Minibinder mutants against a Moritella diguanylate cyclase

The target was a diguanylate cyclase from Moritella.

Target sequence: MLLHLNLKNALIREKTTRSITDKLTGVYNREFIELALMKEGMLNSGGTVIYLDGNKVKMINDKFGHDYGDIAIKMICDAANSCIRKEDYIIRMGGDEFVVVLKGCNESAAVRVFDSISTVLRLQSKSKLPFIESGVSVAPGYCEFTNSTDFESAITKSDLEMLKHKDASKQGCK

Starting binder sequence: SMFDLFSPRVARELREFFGDDDAAMLRAFQEFARLRAYGDFPPDMSPRQRRLKDLLREAAAQL

Computed backbone of the complex, before any changes:
């Protein structure tokens, strides 16, 4: 009992020491997901996951250099941060992929939040990166969750929905 | 310039509110976007505030 409790506390401190924030953007990194699952009540409100993938960020890197790809990634985070509430989360999953966790919101509300993020991102892109004709944009996928028991599944499902959306767009026949 | 995203009339009206203060205009769009997303607009806005909200809504629809 006591040894088990001490090991759990050490694990929690280790994750805190390793940082749960992304160095480039300052938002949470993937390690935050484990912390959120361990904290009692943090996910009990349920909500909706928005999985975001940056459109053509690789092209920005290839054409203009990695510094501009990094600016595009930061811009996505800034747009999302400006559109969510204090209780909501933004997590960088890696590269140009992000998870936005909207607590206590259904998918319909999440679609409105995404539309707001997209609007702000379009404005920021035109202001800060006017030489990138296409601008910076993101593709979404959504999945509702009830609590901590289906949260990771909701992340996986929202990623799959995002990929389906991107595949349909690339085919152009739809 | 951000104004290039909008019709000439909307751009002109946005300049009436913000002049050349692009940072103030971006902050106004960010606040509008957040309030729209959650339906949190104050019920007792002044006529000028309502005009700005309606302008920002129209501008956002052009994006």
């Amino acid at each position: 009992m006591l040894l088990h409790l001490n090991l759990k506390n050490a694990l929690i401190r280790e994750k805190t020491t390793r940082s749960i924030t992304d160095k480039l953007t300052g938002v949470y990194n993937r390690e935050f997901i484990e912390l959120a699952l361990m904290k009692e009540g943090m996910l009990n409100s349920g909500g909706t996951v928005i999985y975001l993938d940056g459109n053509k960020v690789k092209m920005i890197n290839d054409k203009f250099g990695h510094d501009y790809g990094d600016i595009a990634i930061k811009m996505i985070c800034d747009a999302a941060n400006s559109c969510i509430r204090k209780e909501d989360y933004i997590i960088r999953m890696g590269g140009d992929e992000f998870v936005v966790v909207l607590k206590g919101c259904n998918e319909s509300a999440a679609v409105r939040v995404f539309d707001s993020i997209s609007t702000v991102l379009r404005l920021q892109s035109k202001s800060k990166l006017p030489f990138i004709e296409s601008g910076v944009s993101v593709a979404p996928g959504y999945c509702e969750f009830t609590n901590s028991t289906d949260f990771e599944s909701a992340i996986t499902k929202s990623d799959l929905e995002m990929l389906k959306h991107k595949d349909a767009s690339k085919q152009g026949c739809k | 310039s951000m104004f290039d995203l909008f019709s000439p009339r909307v751009a002109r009206e946005l300049r009436e509110f913000f002049g050349d203060d692009d940072a103030a205009m971006l902050r106004a769009f960010q606040e509008f976007a957040r309030l729209r997303a959650y339906g949190d607009f104050p019920p007792d806005m002044s006529p000028r505030q309502r005009r700005l909200k309606d302008l920002l809504r129209e501008a956002a629809a052009q994006l």

All structures and binding outcomes here were computed, not measured.

The first mutant was L5R. In a binder loop, L5 lay against target R122, L123 and K126. The mutant was predicted to bind far less avidly than the starting design. It could not be docked reliably, perhaps because a positive charge had replaced a hydrophobic side chain beside two basic target residues.

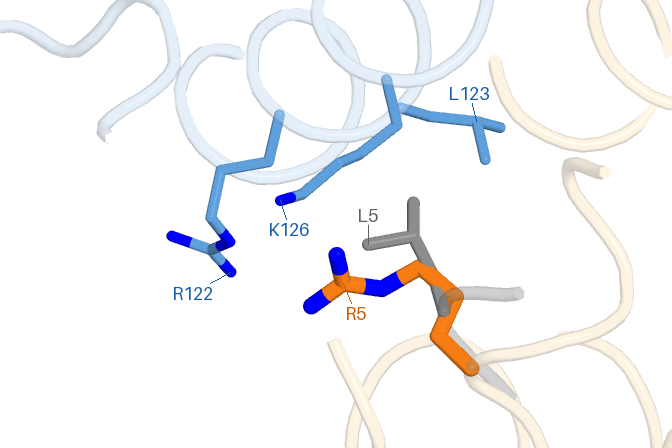
L5R beside target R122, L123 and K126, with the old side chain gray, the new one orange and target residues blue. In every panel, a dashed line is a polar contact in that particular model; the text counts only contacts that most of the models share.

L5E+F6L+F29I changed that leucine along with F6 and the binder's helix 2 residue F29, all of which touched target L123. It looked like a much worse binder in the prediction. No dependable placement emerged. Weaker hydrophobic cover of L123 was a plausible cause, though the mutations could not be separated.

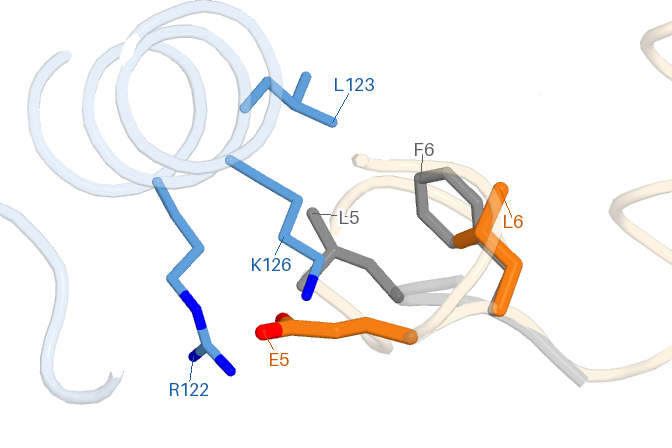
L5E and F6L, laid onto the earlier pose, with target R122, L123 and K126.

Y38F altered a helix 2 tyrosine that contacted target I84, R85 and V113 and hydrogen-bonded to target D88. Under Y38F, the interface was predicted to become stronger, and this mutant became the current lead. F38 gave up the hydrogen bond, kept the other contacts and reached target C105. Shielding the hydroxyl from water may have cost more than its bond repaid.

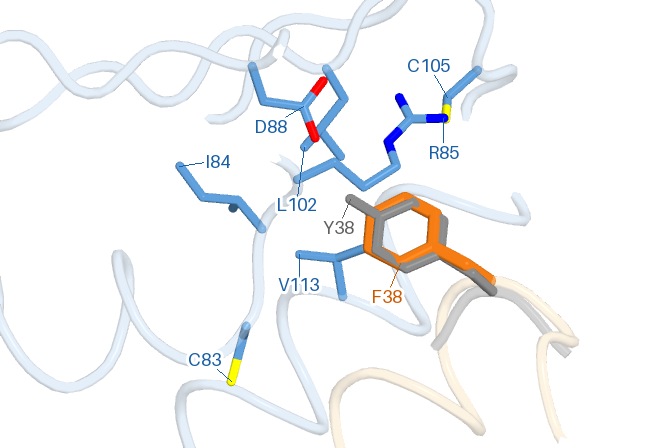
Y38F with target C83, I84, R85, D88, L102, C105 and V113.

A61G changed a helix 3 alanine that had no consistent target contact. The mutant was expected to bind about as well as the current lead and was not kept. Glycine made no lasting contact either, which probably explained the indifference.

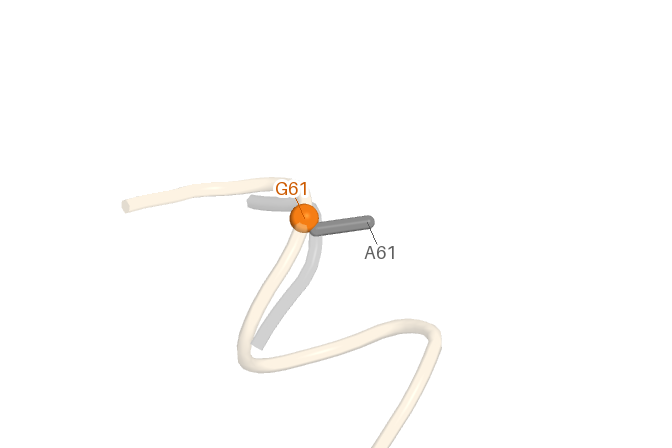
A61G, with no target residue close enough to be drawn.

In D4F+F38H+L63K, binder D4 had grazed target K126, F38 had sat among target I84, R85, C105 and V113, and the terminal L63 had touched target T119 and L123. The mutant looked far worse than the current lead in the model. Its position on the target was uncertain. Polar replacements for F38 and L63 may have spoiled hydrophobic contacts at both ends of the site.

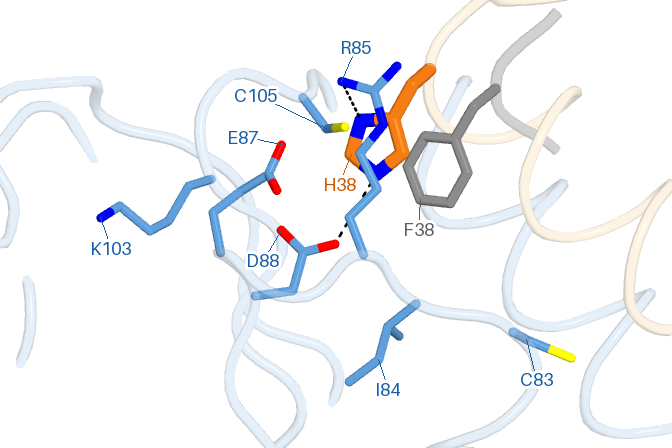
F38H with target C83, I84, R85, E87, D88, K103 and C105.

F6Y+Q30R+R36Y replaced binder F6, on target L123; Q30, on target S82 and V120; and R36, which brushed target R112, D115, S116 and T119. The computed interface became much weaker. With no trustworthy docking, contacts could not explain the loss, although crowding by arginine at position 30 was one possibility.

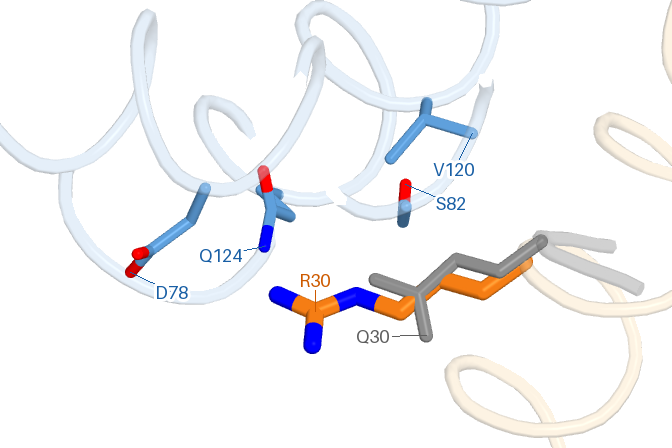
Q30R with target D78, S82, V120 and Q124.

M2I+L5I+F29N involved binder M2, against target L123 and S127; L5, against target R122, L123 and K126; and F29, against target T119 and L123. The mutant was predicted to bind far less avidly than the current lead. It found no settled binding mode. Losing the aromatic ring at position 29 may have mattered, but the isoleucines could also have fitted poorly.

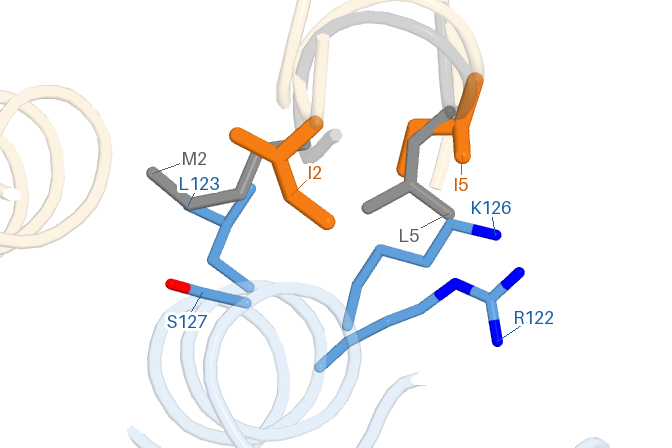
L5I and M2I, laid onto the earlier pose, with target R122, L123, K126 and S127.

M2L changed only the loop methionine that touched target L123 and S127. It looked like a better binder in the prediction and became the current lead, retaining F38. L2 touched only L123, while binder F29 gained target V120. Leucine may have let the neighboring hydrophobic side chains settle more closely.

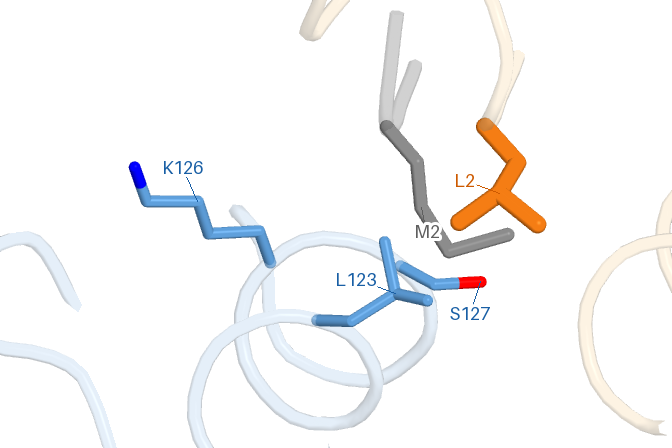
M2L with target L123, K126 and S127.

F38Y returned the hydroxyl to a ring that now rested on target I84, R85 and V113. The modelled interface became far weaker. Y38 regained the hydrogen bond to target D88 and also touched C105, while binder F29 lost target V120. Neither D88 nor C105 contact was therefore enough, and this spot again seemed to prefer a nonpolar ring.

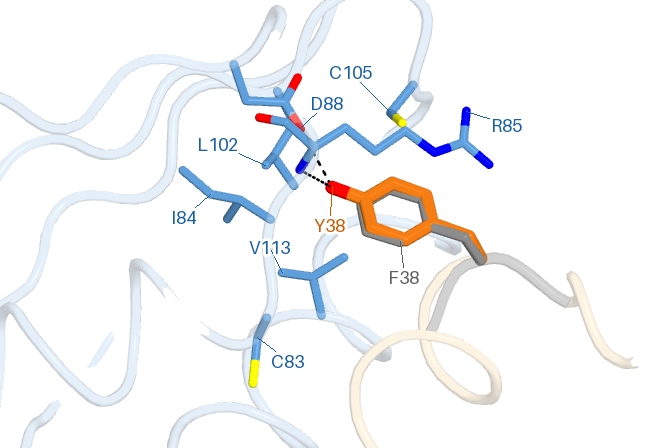
F38Y with target C83, I84, R85, D88, L102, C105 and V113.

In L5V+F29V+L63F, binder L5 had touched target K126, and F29 had spanned target T119, V120 and L123. L63 had touched L123 and hydrogen-bonded through its backbone to target R122. The mutant was expected to bind much less avidly than the current lead. V5 kept K126, V29 reached only L123, and F63 lay against T119, R122 and L123 without the hydrogen bond. The smaller side chain at 29 or the lost bond could have been responsible.

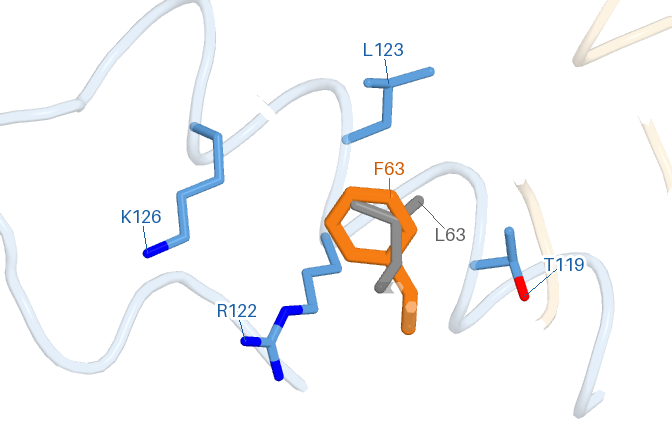
L63F with target T119, R122, L123 and K126.

L2M+Q30G+A37D changed binder L2, on target L123; Q30, on target S82 and V120; and A37, which touched target V113 and made a backbone hydrogen bond to target R112. It looked like a better binder in the model, and all three mutations passed into the current lead. M2 kept L123, G30 only skimmed the target, and D37 lay against R112 and hydrogen-bonded to target S116.

Elsewhere, binder D22 gained a hydrogen bond to target S127, L5 reached target R122 and R34 reached target I84, while binder A33 lost S116 and F29 lost V120. Helix 2 may have reseated, but this mutant alone could not assign the credit.

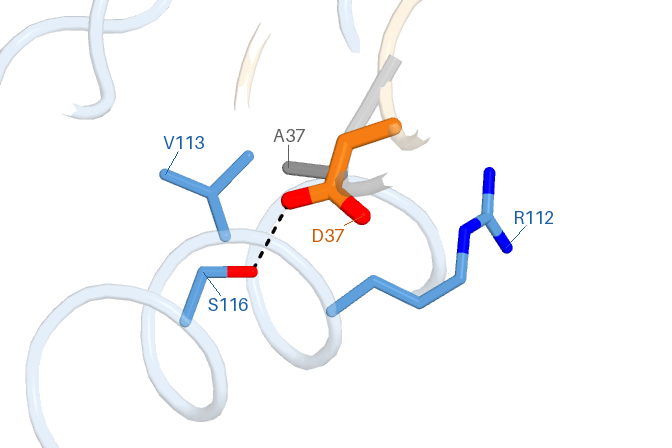
A37D with target R112, V113 and S116.

R36W replaced a helix 2 arginine that hydrogen-bonded to target S116. The interface was predicted to become much weaker. W36 held no stable target contact, and new hydrogen bonds from binder R34 to target S82 and from the D37 backbone to target R112 did not compensate. The rigid ring probably could not mimic arginine's flexible, polar reach.

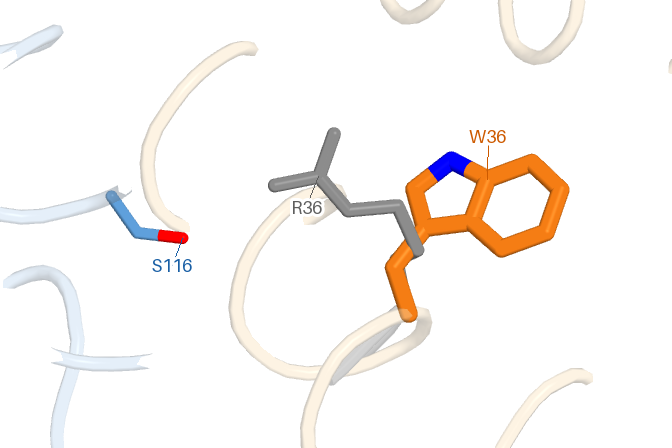
R36W with target S116.

In S1N+L5K+F29V, binder S1 had grazed target K126, L5 had touched target R122 and K126, and F29 had touched target T119 and L123. The mutant was expected to bind far less avidly than the current lead. It could not be placed reliably. As with L5R, charge repulsion was plausible, though the other mutations may have contributed.

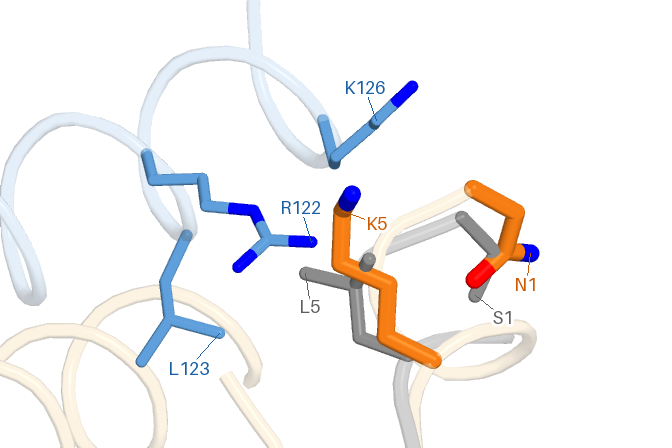
L5K and S1N, laid onto the earlier pose, with target R122, L123 and K126.

F29M replaced the ring lying on target T119 and L123. In the prediction it looked neither better nor worse, and the current lead kept F29. M29 touched only L123, suggesting that a long hydrophobic side chain was sufficient without being aromatic.

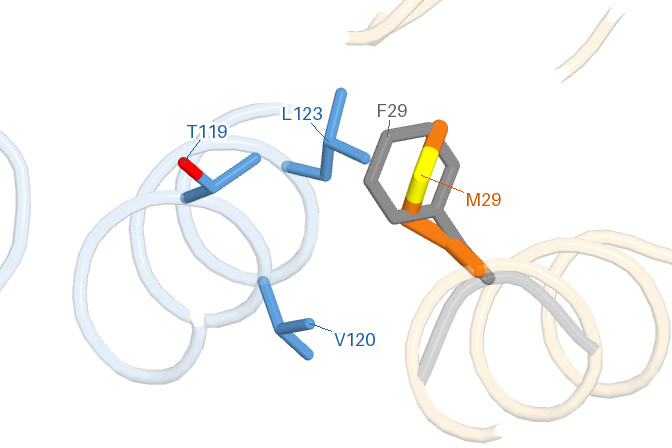
F29M with target T119, V120 and L123.

D37A removed the aspartate that lay against target R112 and hydrogen-bonded to target S116. The computed interface became far weaker. A37 touched R112 and V113 and regained its backbone bond to R112, and binder A33 returned to S116. This single reversion showed that D37 mattered in the current lead, probably through its hydrogen bond and its negative charge near R112.

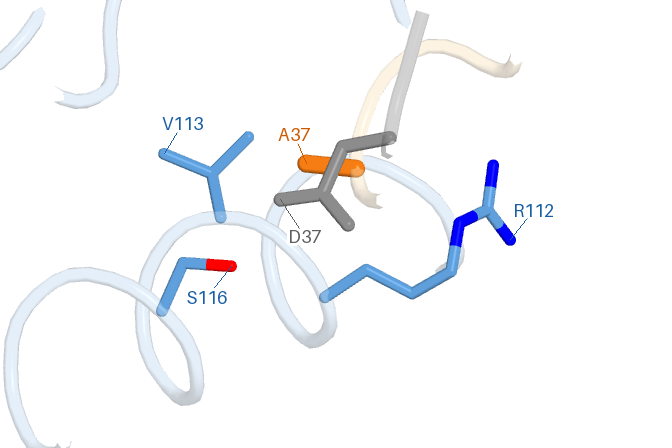
D37A with target R112, V113 and S116.

F38D replaced the ring resting on target R85, C105 and V113. The mutant was predicted to bind much less avidly than the current lead. D38 made no persistent contact, and the binder shifted, losing the hydrogen bonds from its D22 to target S127 and its R36 to target S116. The ring had apparently anchored this end of helix 2.

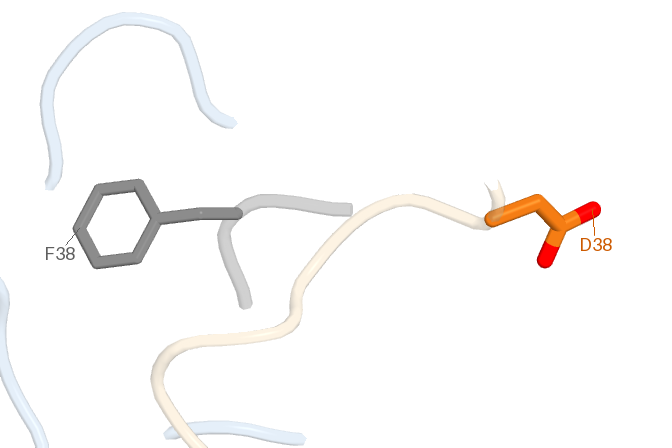
F38D, with the old binder laid onto the new pose and no target residue close enough to be drawn.

G30N added a side chain where glycine had skimmed target S82, C83 and V120. It looked like a far worse binder in the model. N30 hydrogen-bonded to S82 and touched V120, but binder R34 lost target I84. The added bulk may have kept helix 2 from seating closely.

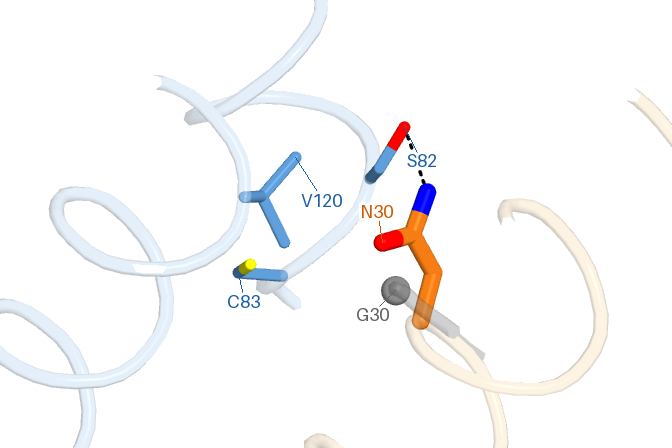
G30N with target S82, C83 and V120.

D37Y again replaced the aspartate beside target R112 and S116. The interface was predicted to become much weaker. Y37 still touched R112, but neither it nor binder R36 hydrogen-bonded to S116, and binder F29 lost target T119. Like alanine, tyrosine seemed unable to stand in for a short acidic side chain.

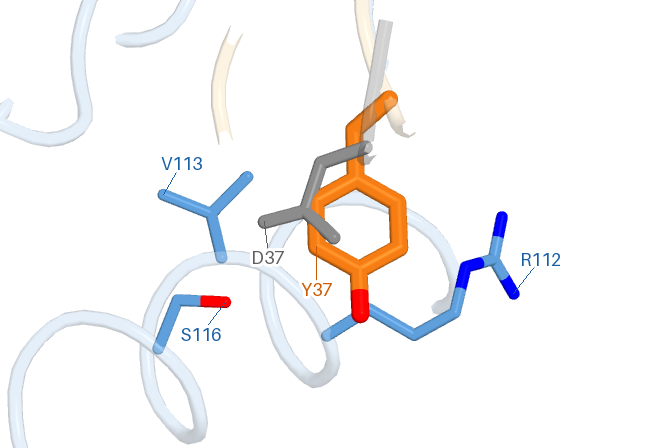
D37Y with target R112, V113 and S116.

The best design overall carried Q30G+A37D+Y38F, with position 2 back at methionine. It had a confidently modelled interface and was predicted to bind far better than the starting design.

Final binder sequence: SMFDLFSPRVARELREFFGDDDAAMLRAFGEFARLRDFGDFPPDMSPRQRRLKDLLREAAAQL

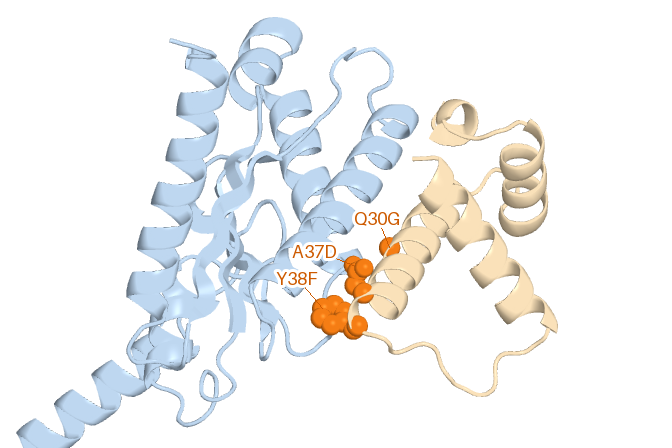
The final complex, with the target pale blue, the binder pale orange and side chains that differ from the start as orange spheres.

Against this target, the predictions favored hydrophobic cover around target L123, supplied by binder M2, F6, L26, F29 and L63, with L5 alongside target R122 and K126. Position 29 accepted methionine, and leucine beat methionine at position 2 in the one direct comparison. At the other end, they favored phenylalanine at binder position 38 against target R85, C105 and V113, with R34 nearby on target C83, I84 and R85. Between these patches, they favored glycine at 30, arginine at 36 and aspartate at 37, the latter two hydrogen-bonding to target S116. Binder D22 added a hydrogen bond to target S127.

The predictions disfavored positive charge at binder position 5, asparagine at 30, tryptophan at 36, alanine or tyrosine at 37 and polar groups at 38. Short side chains at 29 also fared badly, though only in combination with other mutations. An extra hydrogen bond, as from Y38 or N30, did not by itself improve predicted binding.